Nanobody recognition of a STAS domain-containing protein from Planctomycetia

An exposed β-strand poses a mixed chemical problem: its backbone amides and carbonyls must trade water for well-aligned hydrogen bonds, while the surrounding side chains need partners of suitable shape and polarity. The site examined here, on a STAS domain-containing protein from Planctomycetia, combined such a strand with neighbouring loops and helices. Nothing was measured, and every statement about binding was inferred from computed structures.

Target sequence: MTSEDRNSGRPAVTVLRPGEQFASLFENDLDAAGLSVDYVRTLEPPRLVLDLVHVRFIGSAFLGRCVLLQKTLRARGGELRLSGLNSFGSTALSIAGLDQVIPVFATCEQAVASLG

Starting nanobody: QVQLQESGGGLVQAGGSLRLTCALSERTSSSDILGWFRQPPGKEREFVASLDTSDGSTHYTDSVKGRFTISRDNAENTLYLQMNSLKTEDTAVYYCAALTSRRGRPGFFVLYWGQGTQVTVSS

Predicted structure:
Amino acid sequence: MTSEDRNSGRPAVTVLRPGEQFASLFENDLDAAGLSVDYVRTLEPPRLVLDLVHVRFIGSAFLGRCVLLQKTLRARGGELRLSGLNSFGSTALSIAGLDQVIPVFATCEQAVASLG
Amino acid sequence: QVQLQESGGGLVQAGGSLRLTCALSERTSSSDILGWFRQPPGKEREFVASLDTSDGSTHYTDSVKGRFTISRDNAENTLYLQMNSLKTEDTAVYYCAALTSRRGRPGFFVLYWGQGTQVTVSS
């Protein structure tokens, strides 16, 4: 019939939402929270929303990991989006210049809607 | 895999009502959050409403609060969107969505889309 039938029921986007135990995302927390480059490399389609609604504090290692995740996804034609950052996290991304290269959204719903 | 089929779209006058239906292919012990999104002409897809199947809690985008109601029929594995007091700015393709948790991967979810149904609100 149409290409729409071939796409029905197929995964569209992966959302990673670290749990409340990951209120701080520093170097030793990244893999445990699910921010594994090796796992992200396997996503199909390679579209990821990282939803940070439970995260209060982030460190420089988290910012570096976001760069690696974005590179990994884009190498396969995919996308990274961030959502749910508080004012501290948003400021940290802005100071690092990452909000210029990784789209950031207020809500997970907005981020998933931007992918598609 | 979860397949989603929307129906109930059509042409309606402003101020009118329409009810969208989404049939899910399987009972979804793996689906945590069901929702509706829409894509207005020439614009990006946007969130409309969601329902958490575990506790029945709902969320709505501000522009539809008080006019739209999301609900589901547990027995029929069906999601609804009741749209009242429709405005021309509600014109869009409406998509059913399922955000399902991954077994064995805490914190990971997979989003599935339906095919969409056109809603056109005339003045």

Residues were numbered sequentially along each chain, without an antibody numbering scheme. Every mutation was made in the nanobody, and each candidate was compared with the baseline, the best design up to that point. Initially, CDR3 ran alongside the target strand, with framework residues resting on a nearby helix.

1. F109R replaced a CDR3 residue whose backbone hydrogen-bonded to that of target V15. The mutation was predicted to be a major setback. No reliable binding mode emerged. Arginine retains the same backbone groups, so the side chain was probably responsible, perhaps by substituting a flexible cation for an aromatic ring beside a nonpolar target residue.

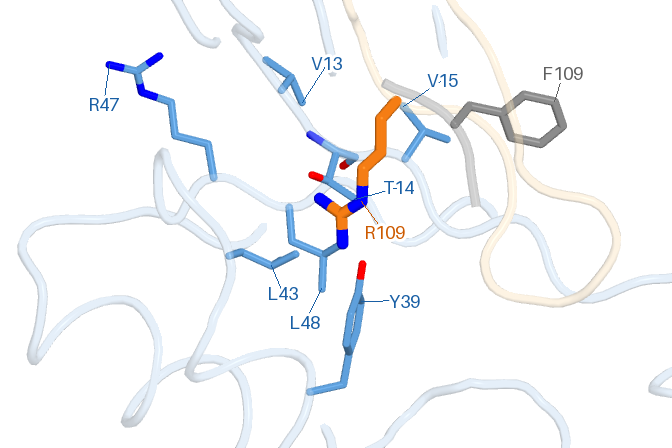
F109R overlaid on the baseline pose near target V13, T14 and V15, with the old side chain in gray, the new one in orange and target residues in blue. Here and below, any dashes link polar atoms that lie close in one sampled model; the text goes by what most predictions agree on, which may be fewer bonds.

2. L111I altered a CDR3 leucine that made backbone hydrogen bonds with target A12 and V13 and packed against target V13 and V112. Introducing it sharply lowered predicted affinity, and the complex could not be modelled with confidence. Isoleucine is similarly hydrophobic but branches nearer the backbone, which suggested that shape mattered here.

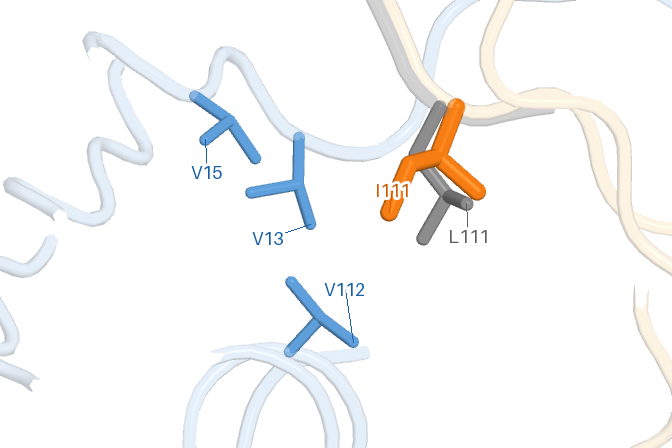
L111I overlaid on the baseline pose beside target V13, V15 and V112.

3. F108Q, F109P and Y112F were combined. F108 had lain against target T14, L16, G34 and Y39, F109 had paired with target V15, and Y112 had covered target G9, R10 and P11. The set was expected to weaken binding greatly, and it yielded no dependable pose. Proline cannot donate a backbone hydrogen bond and glutamine forfeits aromatic packing, although neither effect was isolated.

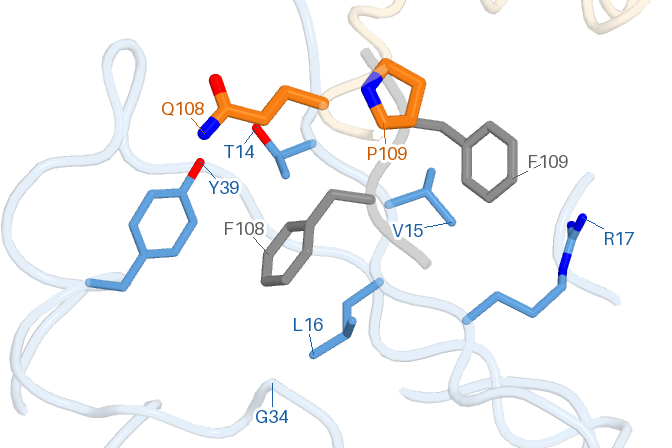
F109P and F108Q overlaid on the baseline pose among target T14, V15, L16 and Y39.

4. R105K, F109W and V110Q changed CDR3 residues that contacted target Y39, V15 and P11, respectively. Together they were likely a severe setback, as the nanobody could no longer be placed convincingly. The larger indole or the polar glutamine may have disturbed the strand pairing, but their contributions could not be separated.

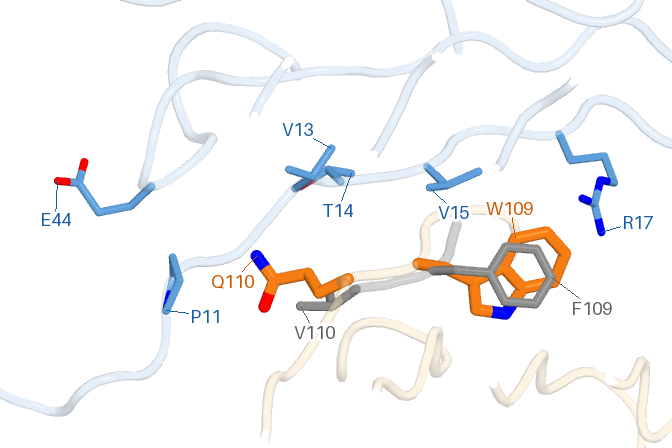
F109W and V110Q with target P11, V13, V15 and R17.

5. L111D returned to the leucine that paired with the target strand and lay against target V13 and V112. Introducing aspartate greatly reduced computed affinity and left the pose uncertain. Burying a carboxylate between valines would be costly, and together with the isoleucine result this suggested a need for both the hydrophobicity and the shape of leucine.

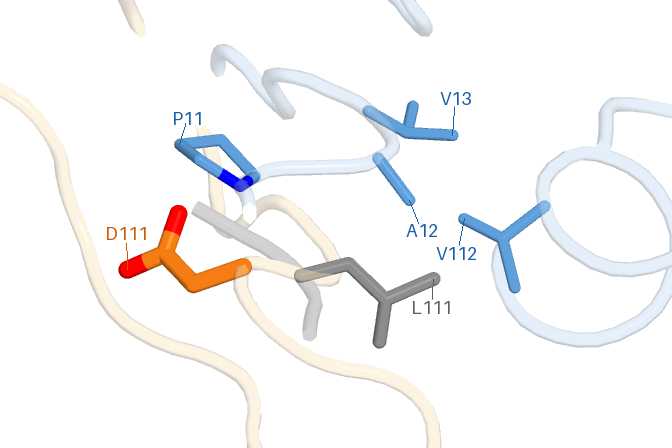
L111D overlaid on the baseline pose near target A12, V13 and V112.

6. L99E, R102V and F108Y were introduced together in CDR3. L99 had packed on target V15, R102 had hydrogen-bonded to target Y39, and F108 had contacted target T14, L16, G34 and Y39. The combination was expected to strengthen binding and became the baseline. E99 formed a salt bridge with target R17, while Y108 kept the ring contacts and added a hydrogen bond to the backbone of target G34. V102 only grazed target Y39; W113 gained packing on target V112, and L111 lost its packing on target V13. The new polar interactions plausibly outweighed the losses, though no single mutation could be credited.

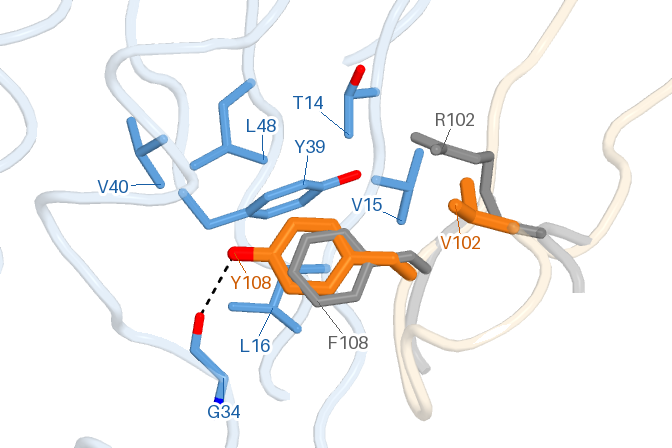
F108Y and R102V with target T14, L16, G34 and Y39.

7. F109R was tested on the new baseline, where the phenylalanine packed against target R17 as well as pairing with target V15. It was again predicted to be a large setback, with no trustworthy pose. A second arginine could repel target R17 and would remove a potentially favourable contact between ring and cation.

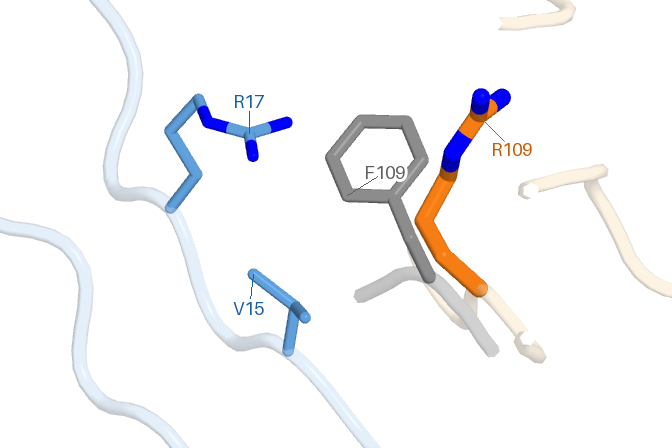
F109R overlaid on the baseline pose beside target V15 and R17.

8. Y108R, F109W and Y112F altered the tyrosine bonded to target G34, the phenylalanine beside target V15 and R17, and a tyrosine then resting on target A12. Introducing them lowered modelled affinity substantially. No reliable complex was obtained. Arginine probably filled the site of Y108 poorly, but the other mutations had also appeared in unsuccessful combinations and may have contributed.

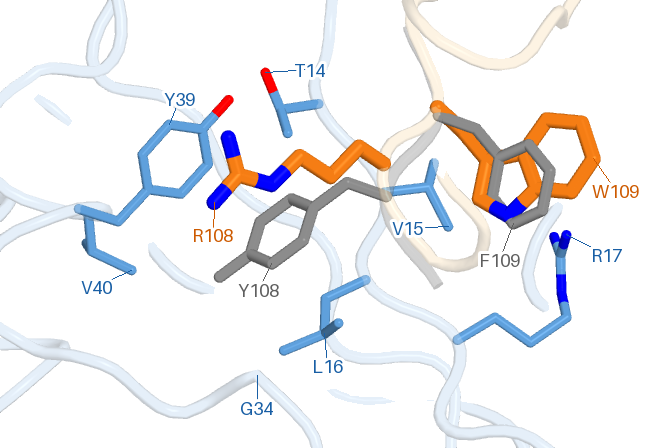
Y108R and F109W overlaid on the baseline pose near target V15, L16, R17 and Y39.

9. D52R reversed the charge of a CDR2 residue that had no persistent contact with the target. It was expected to raise binding and was carried forward. R52 made no lasting contact either, so the contacts did not explain the gain.

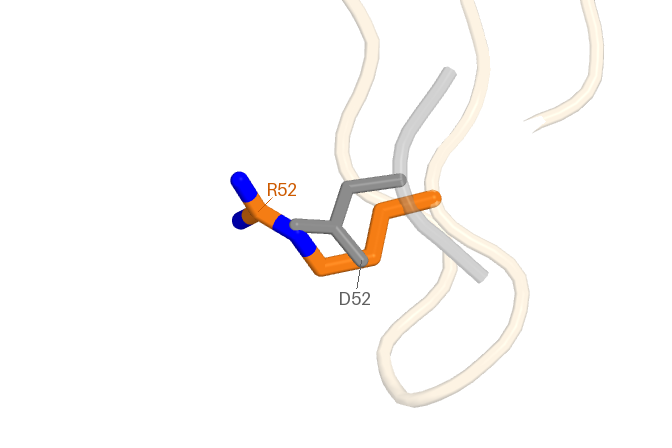
D52R, with no target residue near enough to be drawn.

10. P106I, G107L and Y108F changed consecutive CDR3 residues. P106 had brushed target L16, G107 had made a backbone hydrogen bond with target R17, and Y108 had packed around target L16 and Y39 while bonding to target G34. The set was likely a major setback, giving no credible pose. Phenylalanine at 108 had supported a pose in the starting design, so suspicion fell more on the loss of proline and glycine, which often shape turns.

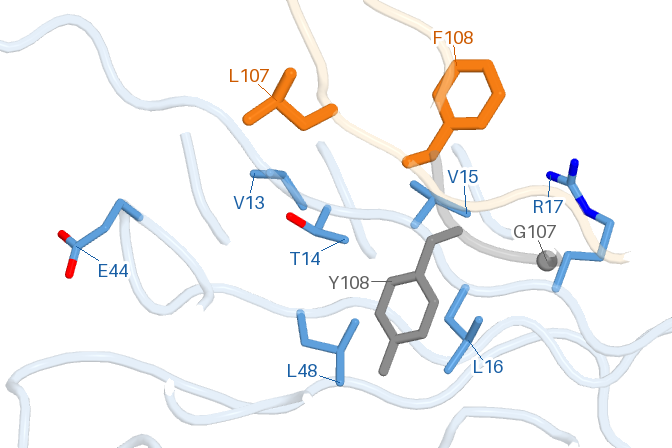
Y108F and G107L with target T14, V15, L16 and R17.

11. R105K, now alone, exchanged the CDR3 arginine lying against target Y39. Introducing lysine left predicted affinity about the same, and the baseline was retained. K105 also packed on target Y39, although a hydrogen bond between framework Q115 and target N7 disappeared. Either long, basic side chain apparently sufficed, making this mutation an unlikely cause of the result for candidate 4.

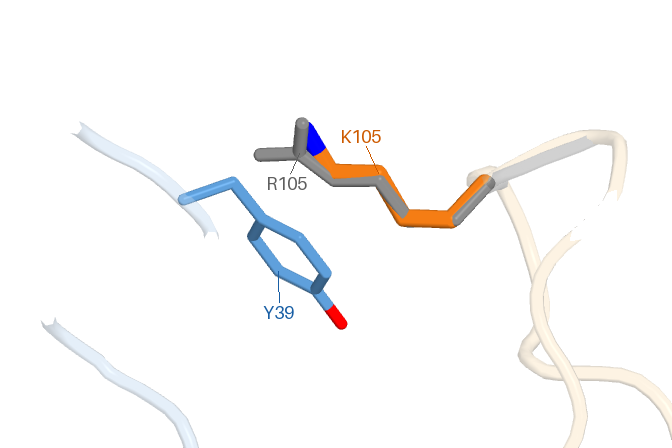
R105K beside target Y39.

12. V110Y enlarged a CDR3 residue that by then only skimmed target A12, V13 and T14. It was expected to increase binding and entered the baseline. Y110 packed on target P11, while L111 regained a backbone hydrogen bond with target A12 and packing on target V13. Y112 moved from target A12 to target R10. Aromatic rings stack well on proline, and this contact may have settled the adjoining strand.

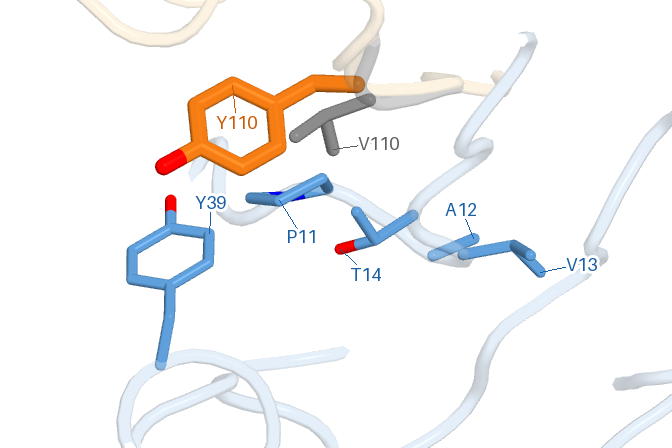
V110Y with target P11, A12, V13 and T14.

13. S50K lengthened a CDR2 serine that scarcely reached target E109. The mutation was likely an improvement and was adopted. K50 packed against that helical glutamate and formed a salt bridge with it, while nanobody Q1 gained contact with target G9. Lysine presumably supplied both the reach and the complementary charge that serine lacked.

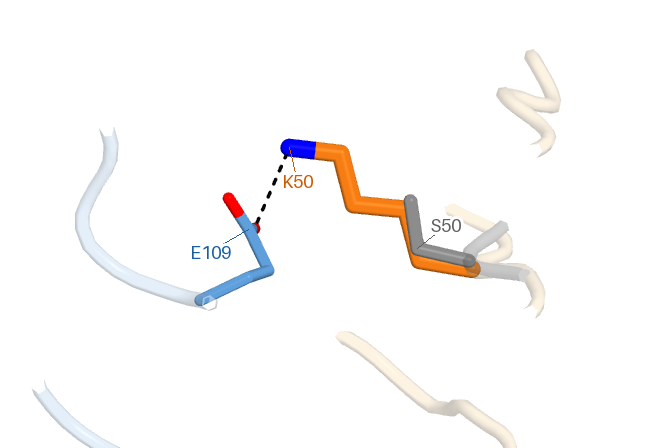
S50K beside target E109.

14. Y112V removed the CDR3 ring covering target G9, R10 and P11. Introducing valine markedly lowered predicted affinity. The new side chain held no stable contact and the pose shifted, separating Q1 from target G9, F109 from target R17, and Y110 from target P11. The tyrosine had probably braced the wider interface by spanning a loop that valine could not reach.

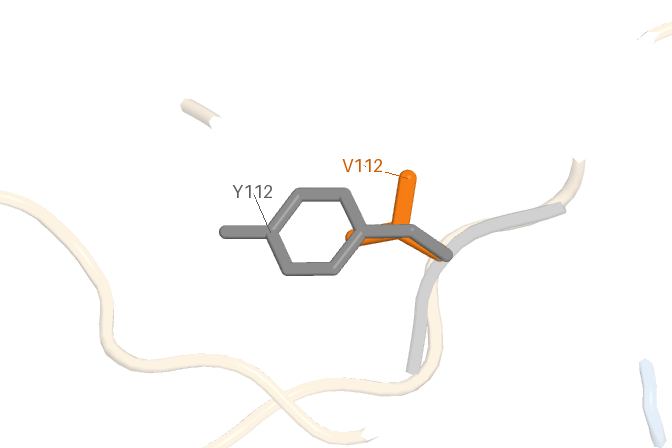
Y112V, with the previous nanobody overlaid on the new pose and no target residue near enough to be drawn.

15. F109V replaced the phenylalanine that paired with target V15 and packed on target R17. It was expected to reduce binding, though less drastically than arginine had. V109 preserved the backbone hydrogen bond and packed on target V15, but no longer contacted target R17. A small hydrophobic residue thus seemed to sustain the pairing without replacing the contribution of the ring.

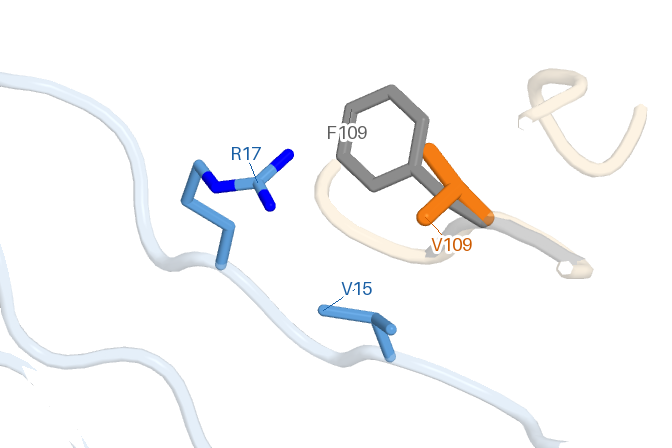
F109V with target V15 and R17.

16. E99F substituted an aromatic ring for the glutamate that formed a salt bridge with target R17. This was predicted to be a severe setback, and no well-defined complex resulted. Leucine had supported a pose here in the starting design, so the bulk of the ring may have compounded the loss of charge.

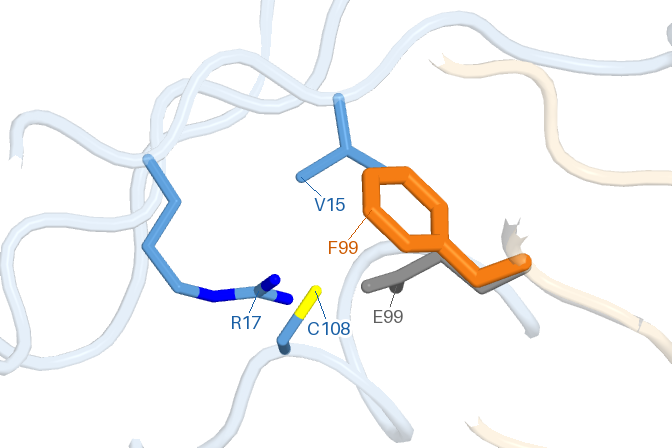
E99F overlaid on the baseline pose near target V15, R17 and C108.

17. G107R added a side chain to the glycine whose backbone bonded to target R17. Introducing it greatly lowered computed affinity and left the nanobody without a dependable placement. Crowding, repulsion from target R17 or a backbone conformation suited only to glycine could each have been responsible.

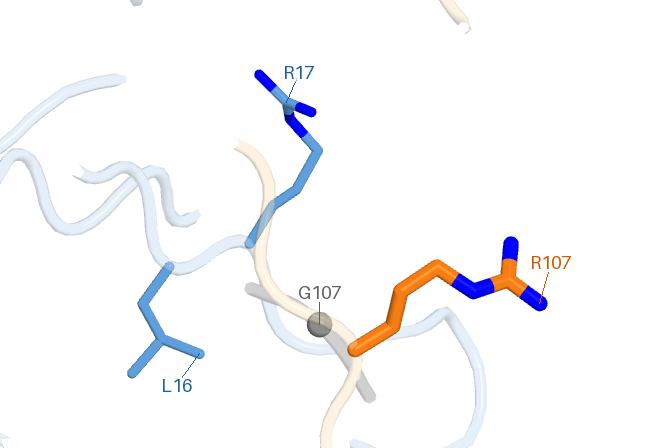
G107R overlaid on the baseline pose beside target L16 and R17.

18. E99D shortened the acidic partner of target R17 by one methylene group. It was expected to weaken binding considerably, and no reliable pose was found. Charge alone appeared insufficient: aspartate may have fallen short of the arginine, leaving a carboxylate unpaired near target V15, where leucine had once packed.

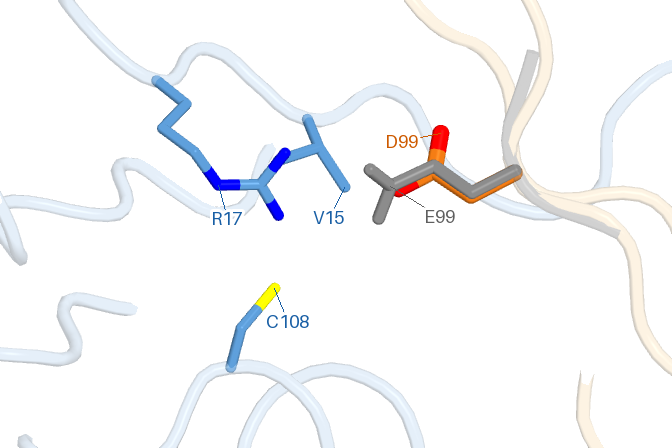
E99D overlaid on the baseline pose near target V15, R17 and C108.

19. Y108R, L111N and Y112H replaced the residues that packed, respectively, around target L16 and Y39, on target V13 and V112, and across target G9 to P11. The combination was likely a large setback, with no convincing binding mode. Each mutation made a packing residue more polar, but their separate costs were unresolved.

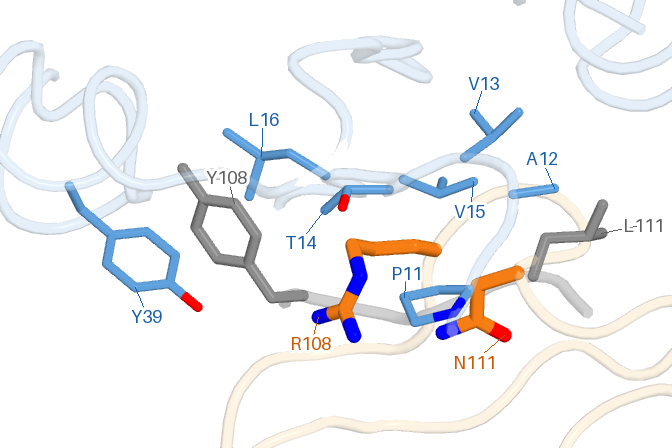
Y108R and L111N overlaid on the baseline pose among target V13, T14, L16 and Y39.

Candidate 13 was the best design overall, carrying S50K, D52R, L99E, R102V, F108Y and V110Y. Its interface was modelled with confidence, and it was predicted to bind far better than the starting nanobody.

Final nanobody: QVQLQESGGGLVQAGGSLRLTCALSERTSSSDILGWFRQPPGKEREFVAKLRTSDGSTHYTDSVKGRFTISRDNAENTLYLQMNSLKTEDTAVYYCAAETSVRGRPGYFYLYWGQGTQVTVSS

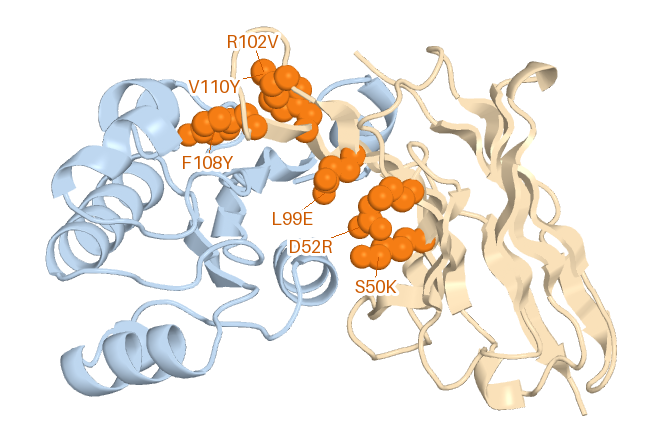
The final complex, with the target in pale blue, the nanobody in pale orange and side chains that differ from the start as orange spheres.

The predictions favoured a CDR3 that paired its backbone with target A12, V13, V15 and R17 through nanobody L111, F109 and G107. Around this pairing they preferred leucine at 111 against the target valines, phenylalanine at 109 against target R17, and glycine at 107. Tyrosines at 110 and 112 covered the target loop around P11, and tyrosine at 108, selected only in combination, lay against target L16 and Y39 while bonding to G34. Framework F37, F47 and W113 supplied packing on the target helix.

Charged residues were favoured where they could reach a partner, with glutamate at 99 meeting target R17 and lysine at 50 meeting target E109. Arginine at 52 was preferred without an evident structural reason, and position 105 accepted arginine or lysine. The predictions argued against arginine at 107 or 109, aspartate at 99 or 111, phenylalanine at 99, and valine in place of the rings at 109 or 112. Even L111I and E99D were strongly disfavoured, suggesting that this target required the precise branching and length of a side chain as well as its chemical class.